The target is a 6-phosphofructo-2-kinase domain-containing protein.

Target sequence: MMMVLYCVAVFNLGVYRREAVKAYKSYDFFRHDNEEAMEIRKQCALVALQDVKTYLTEEGGQIAVFDATNTTRERRELILSFAKEHAYKVFFVESLCDDPDVIAANVMDVKVSSPDYPERHRESVMEDFLKRIECYKVTYQPLDPDENDRLDILLSSLF

Starting minibinder sequence: MTLRIYPYRDDRLSPDPVEREVPASAARSRELVEAVAEAIADILAGEPLDPGLSALENLRRRYDGADDAFPGLRVHAVFVPRPS

Predicted complex (target, then binder):
């Protein structure tokens, strides 16, 4: 079997946010009614997409992963407009995990290793991160109506 | 854990997503992103890759070593240039 190798880059939106904001304070940054923070997050996405363009167009990139949650229709429409403007193929990849033990372990693992939480007082970090997750839950807009039913089940199992 | 891959074409998501099973350990953001990239590479090659081989060469990560995993459900976007 012939081995095919691809040049791949990952563009993590958390990196762009941490560079733009300098210091993470709390989950308040992710609230959907925080208009200033929402604008900052949108600008971070646009900067990251500009870097995607540079990678694919100027640096010989073949696959660019835009590593963000992308849970709102508005964000996904921005992604589609970008892809259409530059004639990129685009794939949306939905990652489903409904095992509560795996989900709980991932929550703990993220809290311990995240640069957002340099002081590692477990209880306050867990409280903040769970509120951060809730911000994303209330804004999630599914890709498919059938998956909307399945997503509701998954989100319920987290709480 | 399941990856559901929706190619976007003809101004809509494909009604027949490609599904891939990946180890539950891939739910971590770092491993998940690699699994997503490998699934797309597999589709682009048109054949399943040999087990244990990576289709990724020169994997570049523009992140500070952080794992910002959002457990349970995420929607990644993957861009591929079209042939000119």
């Amino acid at each position: 079997m012939m081995m095919v190798l691809y040049c791949v880059a990952v563009f993590n939106l958390g990196v762009y946010r941490r560079e733009a904001v300098k210091a993470y304070k709390s989950y308040d940054f992710f609230r959907h009614d925080n208009e200033e923070a929402m604008e900052i997050r949108k600008q971070c996405a646009l900067v990251a997409l500009q870097d995607v363009k540079t990678y694919l167009t100027e640096e010989g990139g073949q696959i660019a992963v835009f590593d963000a949650t992308n849970t709102t229709r508005e964000r996904r429409e921005l992604i589609l407009s970008f892809a259409k403007e530059h004639a990129y193929k685009v794939f949306f990849v939905e990652s489903l995990c409904d095992d509560p033990d795996v989900i709980a372990a991932n929550v703990m693992d993220v809290k311990v290793s995240s640069p957002d939480y340099p002081e590692r007082h477990r209880e306050s970090v867990m409280e903040d991160f769970l509120k951060r997750i809730e911000c994303y839950k209330v804004t999630y807009q599914p890709l498919d109506p059938d998956e909307n039913d399945r997503l509701d089940i998954l989100l319920s199992s987290l709480f | 854990m399941t990856l559901r891959i929706y190619p976007y074409r003809d101004d809509r998501l494909s009604p027949d997503p490609v599904e891939r099973e990946v180890p539950a350990s891939a739910a971590r953001s770092r491993e998940l992103v690699e699994a997503v990239a490998e699934a797309i590479a597999d589709i682009l090659a048109g054949e399943p890759l040999d087990p244990g081989l990576s289709a990724l060469e020169n994997l570049r990560r523009r992140y500070d070593g952080a794992d910002d995993a959002f457990p349970g459900l995420r929607v990644h976007a993957v861009f591929v240039p079209r042939p000119s």

The structures and binding effects described here, however plausible, are computed rather than measured.

## Variant 1

When the binder substitutions Ala41 to Met, Arg61 to Phe and Arg62 to Tyr are introduced, the predicted complex is weaker, so the starting design remains the current lead. Met41 still rests against target Tyr6, and Phe61 settles onto target Val10. Tyr62, however, exchanges a backbone hydrogen bond to target Val10 and contact with Phe11 for packing on Ala9. Binder Ala45 and Ala55 also lose their hydrogen bonds to target Tyr6, suggesting that disturbed backbone pairing outweighs the added packing.

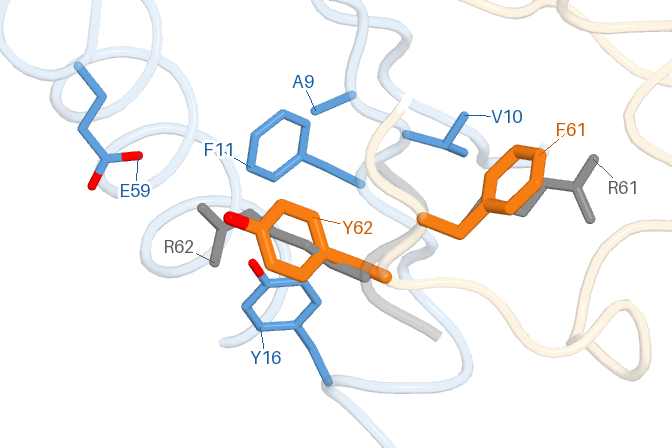
Arg62 to Tyr and Arg61 to Phe, with old side chains gray, new ones orange, and target residues, including Ala9, Val10 and Phe11, blue. In every panel, a dashed line is a polar contact in that particular model; a bond that most other predictions lack is treated as absent in the text.

## Variant 2

Against the current lead, the variant with Met1 to Phe, Ile40 to Thr and Phe79 to Tyr is predicted to bind far more weakly. No reliable pose emerges, so only the former contacts offer clues. Binder Phe79 occupies a hydrophobic pocket that includes target Leu49, Val52, Phe66 and Phe82, where burying a hydroxyl could be costly. Threonine may also cover target Phe91 less well than isoleucine does.

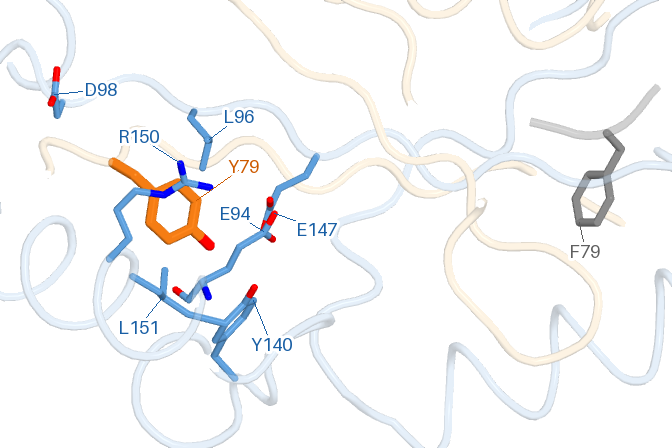
Phe79 to Tyr, superimposed on the earlier design's pose, with target residues including Glu94, Leu96 and Tyr140.

## Variant 3

For Asp11 to Gly, Val18 to Ile and Glu57 to Lys, the prediction is enhanced binding, and all three pass into the new lead. The contacts do not explain the gain. Gly11 gives up a salt bridge to target Lys84, binder position 18 has no lasting target contact in either form, and Lys57 stays against target Leu5 while losing a backbone hydrogen bond to target Tyr6. Removing negative charge from the binder may contribute.

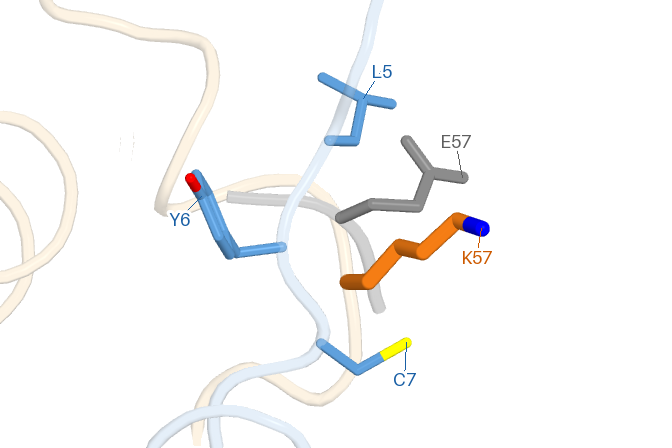
Glu57 to Lys beside target Leu5, Tyr6 and Cys7.

## Variant 4

The net result of Leu44 to His, Pro71 to Asn and Arg74 to Leu is that predicted binding holds roughly steady, and the lead is unchanged. His44 loses most of leucine's packing on target Tyr6 and Ile63. Binder position 71 shifts from target Asn106 to Ile133, while Leu74 keeps its backbone bond to target Ser95 and adds contact with Thr69. These gains and losses may offset one another.

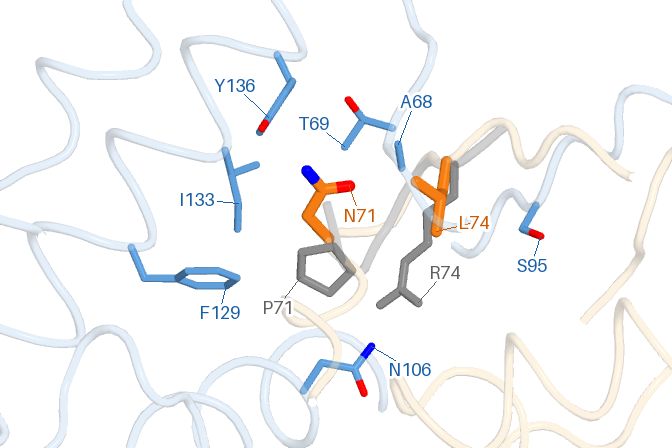
Arg74 to Leu and Pro71 to Asn with target Thr69, Ser95, Asn106 and Ile133.

## Variant 5

When Val33 to Ser, Leu53 to Arg and Phe70 to Pro are introduced, the modelled complex is tighter, and this variant becomes the current lead. Binder Val33 presses a nonpolar group against target Asp67, whereas serine hydrogen-bonds to that residue, retaining contact with target Val10 though not Val65. Arg53 reaches target Met3, where leucine only grazes Leu5, and Pro70 preserves the packing on target Ile133. A polar partner for the aspartate plausibly helps, although its contribution is not isolated.

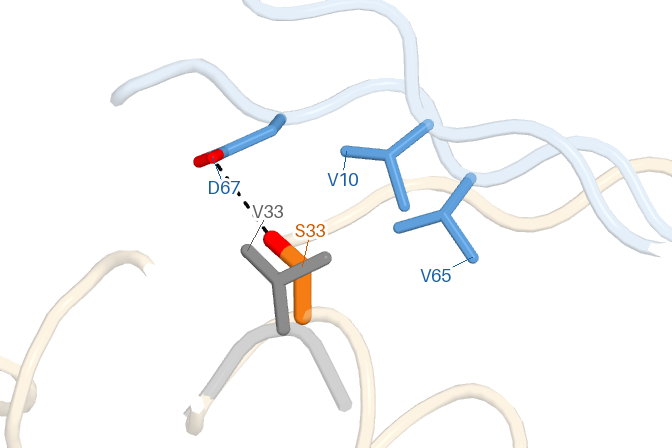
Val33 to Ser with target Val10, Val65 and Asp67.

## Variant 6

Compared with this lead, the variant carrying Ala66 to Thr, Asp67 to Thr and Phe79 to Ile is expected to bind more weakly and is set aside. The threonines touch target Pro115 and Asn106, respectively. Ile79 retains its backbone bond to target Ala64 and picks up Leu56, but no longer reaches the target's Leu49, Phe66, Ile79, Ala83 or Val90. The shorter, branched side chain probably underfills a pocket suited to a phenyl ring.

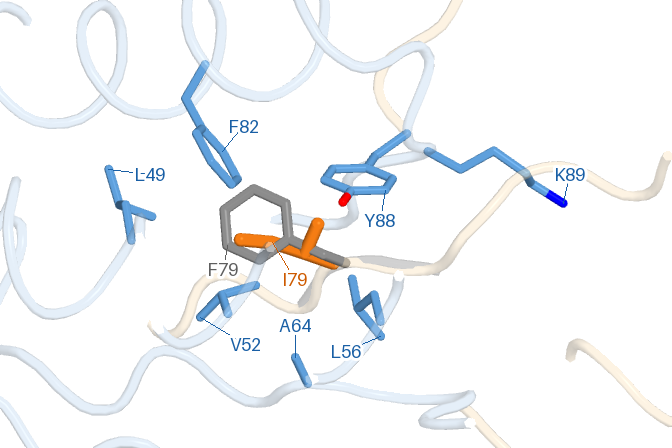
Phe79 to Ile among target Leu49, Val52, Leu56, Phe82 and Tyr88.

## Variant 7

For Ala41 to Thr, Leu59 to Ala and Leu73 to Lys, the computed outcome is reduced binding, and the lead stands. Thr41 remains on target Tyr6, but Ala59 scarcely reaches target Val8, which leucine covers. Lys73 leaves the patch formed by target Ile133, Tyr136 and Lys137 and lies against Tyr140 instead. Lost hydrophobic packing is a likely cause, and repulsion from target Lys137 may add to it.

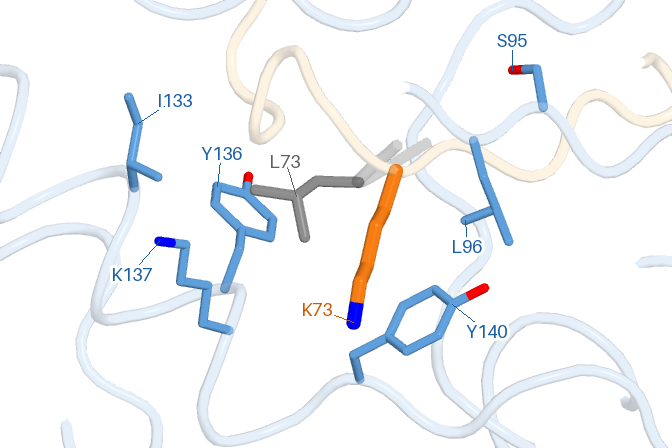
Leu73 to Lys with target Ile133, Tyr136, Lys137 and Tyr140.

## Variant 8

The upshot of Tyr8 to Leu, Ala41 to Ile and Pro71 to Ser is that predicted binding deteriorates, so none is kept. Leu8 preserves the contacts with target Leu80 and Val90 but lacks a hydroxyl, and the hydrogen bond to target Asp149 disappears. Nearby, binder Arg12 and Leu13 release target Pro145. These losses apparently outweigh the new packing of Ile41 on target Ile63 and a hydrogen bond from Ser71 to target Asn106.

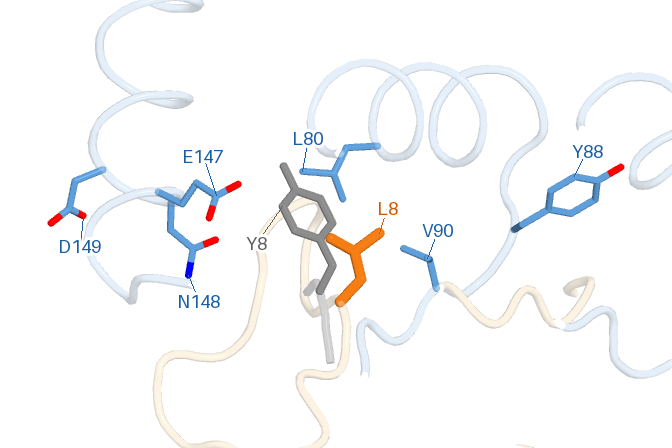
Tyr8 to Leu beside target Leu80, Val90 and Asp149.

## Variant 9

With Arg28 to Met, Arg60 to Lys and Ala77 to Lys in place, the predicted complex is weaker than that of the lead, which is retained. Met28 cannot maintain the salt bridge to target Asp109. Lys60 keeps its backbone pairing but, despite its conserved charge, loses the salt bridge to target Glu59 and the packing on Tyr55. Lys77 brings a charge among target Phe66, Ile79 and Phe92, next to the like-charged Arg76. Any of the three could be unfavorable.

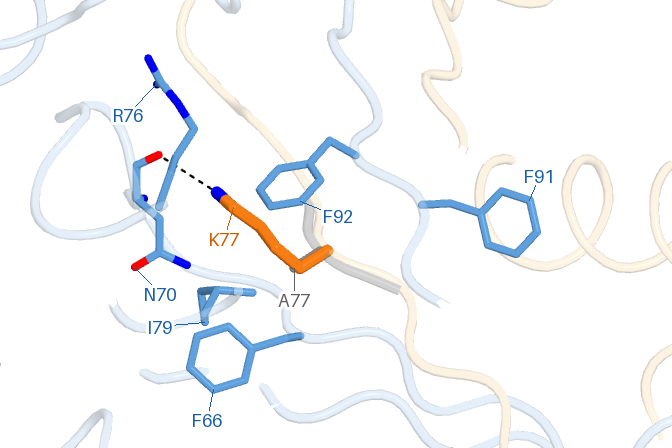
Ala77 to Lys among target Phe66, Arg76, Ile79 and Phe92.

## Variant 10

The variant with Met1 to Arg, Ala55 to Glu and Val75 to Ile is predicted to bind about as well as the current lead and does not replace it. Arg1 has a looser contact with target Cys97, while Glu55 extends the backbone pairing to target Val4. Ile75 keeps valine's backbone bonds and its packing on target Phe92, Tyr140 and Leu143, suggesting room for a slightly larger aliphatic group.

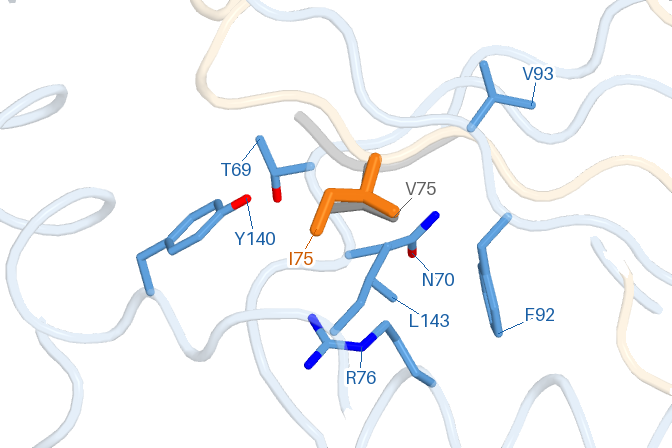
Val75 to Ile with target Thr69, Phe92, Tyr140 and Leu143.

## Variant 11

For Thr2 to Trp, Ala45 to Val and Lys57 to Val, the prediction is essentially unaltered binding, leaving the lead in place. Trp2 engages target Leu96 as threonine does, and Val45 trades a hydrogen bond to target Tyr6 for packing. Val57 touches only target Val8, giving up lysine's backbone bonds and its packing from target Leu5 to Cys7. Lysine therefore seems dispensable, although a new backbone bond between binder Ser54 and target Met2 may compensate.

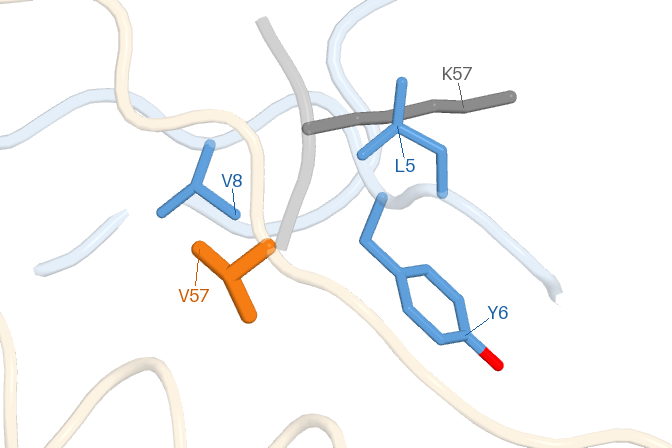
Lys57 to Val with target Leu5, Tyr6 and Val8, the old binder superimposed on the new pose.

## Variant 12

When Met1 to Tyr, Leu56 to Lys and Arg60 to Phe are introduced, the modelled complex is weaker, and the lead is kept. Tyr1 gains contact with target Ser95 and Val102, but Lys56 detaches from target Val8. Phe60 merely rests on target Val10, losing arginine's backbone bonds, its packing on target Ala9 and Tyr55, and its salt bridge to Glu59. Lysine also loses the Tyr55 and Glu59 contacts, so arginine's reach and guanidinium group probably matter.

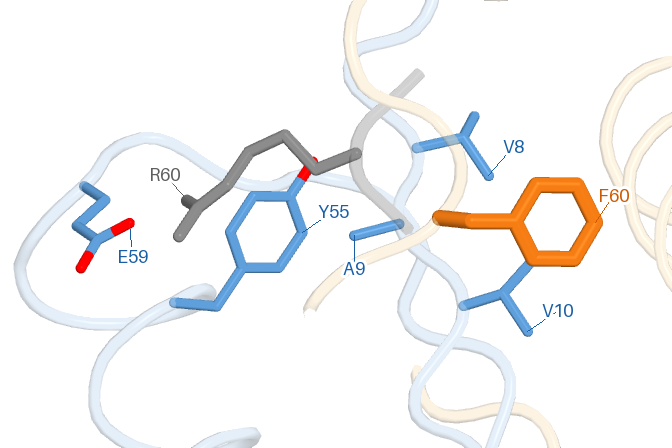
Arg60 to Phe with target Val8, Val10, Tyr55 and Glu59.

## Variant 13

Relative to the current lead, the variant with Asp64 to Arg, Asp68 to Glu and Leu73 to Asp has lower predicted affinity and is dropped. Arg64 replaces a salt bridge to target Arg18 with a like charge. Glu68 exchanges salt bridges to target Arg18 and Arg132 for one to Arg17, and adds a hydrogen bond to Gly14. Asp73 keeps contact with target Lys137 but loses Ile133 and Tyr136, suggesting that neither charge suits this patch.

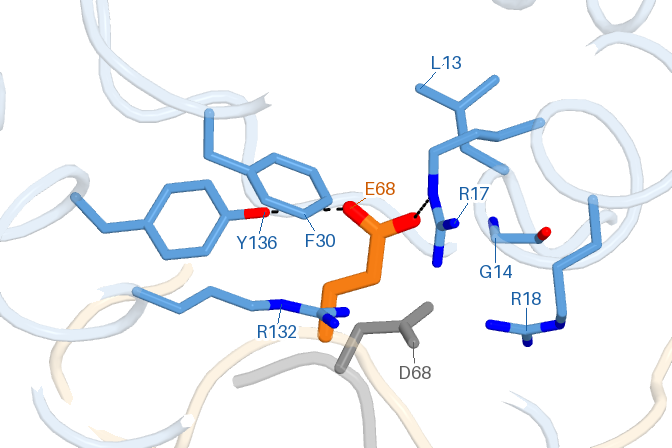
Asp68 to Glu with target Gly14, Arg17, Arg18, Arg132 and Tyr136.

## Variant 14

For Arg53 to Lys, Asp64 to Asn and Ala77 to Leu, the predicted effect is reduced binding, so the lead stays. Lys53 still lies on target Met3, but neutral Asn64 loses the salt bridge to target Arg18 despite its similar shape. Leu77 keeps its backbone bond to target Phe66, while its packing shifts from that residue to target Asn70. Lost charge pairing, crowding by the larger side chain, or both may be responsible.

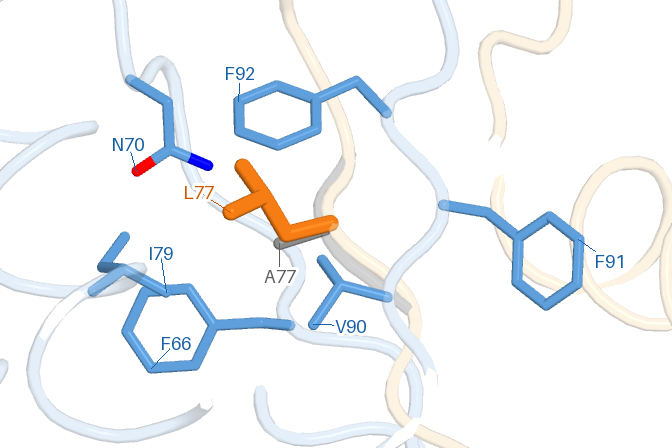
Ala77 to Leu among target Phe66, Asn70, Ile79 and Phe92.

## Variant 15

The net effect of Ala55 to Phe, Lys57 to Glu and Asp64 to Ser is that predicted binding deteriorates sharply, and none is adopted. Phe55 lies against target Val8 and Ile63 but forfeits the backbone bond to target Tyr6. Neither Glu57 nor Ser64 stays in contact with the target, which removes further backbone pairing and the salt bridge to target Arg18. The large decline may reflect the release of several anchors at once.

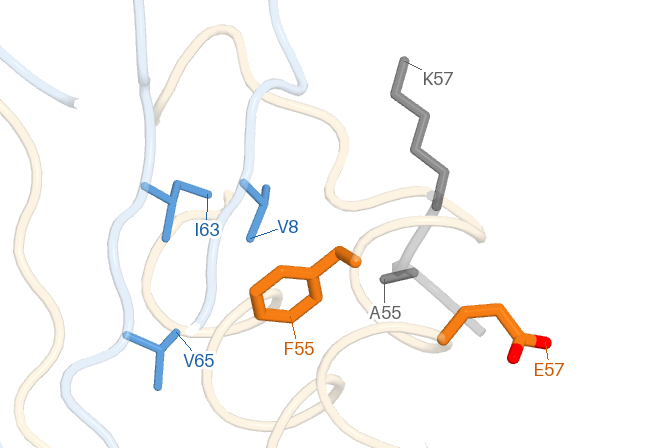
Ala55 to Phe and Lys57 to Glu with target Val8, Ile63 and Val65, the old binder superimposed on the new pose.

## What the predictions favor

Variant 5 is the best design overall in predicted binding. It differs from the start by Asp11 to Gly, Val18 to Ile, Val33 to Ser, Leu53 to Arg, Glu57 to Lys and Phe70 to Pro.

Final sequence: MTLRIYPYRDGRLSPDPIEREVPASAARSRELSEAVAEAIADILAGEPLDPGRSALKNLRRRYDGADDAPPGLRVHAVFVPRPS

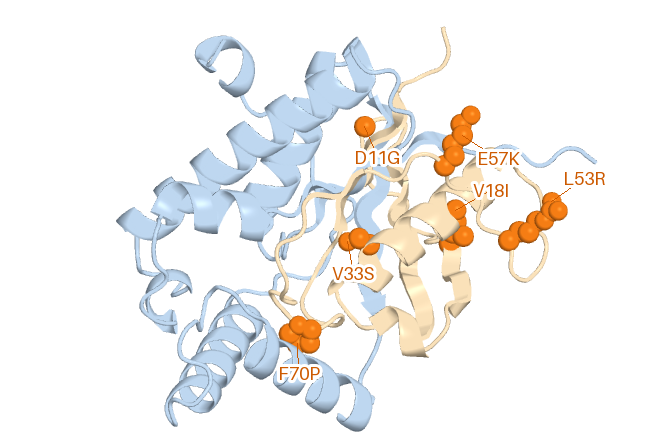
The final complex, with the target pale blue, the binder pale orange and the substituted side chains as orange spheres.

The predictions favor a binder that pairs its backbone with the target's strands, chiefly through binder residues 2 to 8, 55 to 60 and 75 to 80. Because substitutions come in groups, individual preferences remain inferences. For packing, the favored binder residues are Phe79 in the hydrophobic pocket, a small Ala77, valine or isoleucine at 75, Leu56 and Leu59 against target Val8, and Leu73 against target Ile133 and Tyr136. The favored polar pairs join binder Arg60 to target Glu59, binder Asp64 to target Arg18, and binder Tyr8 and Ser33 to target Asp149 and Asp67, respectively.

The predictions disfavor a hydroxyl or a smaller side chain at binder position 79, bulk at 77, charge at 73, loss of the acid at 64 and possibly an acid at 57. Added hydrophobic contact appears a poor exchange where it costs backbone pairing and a matched salt bridge.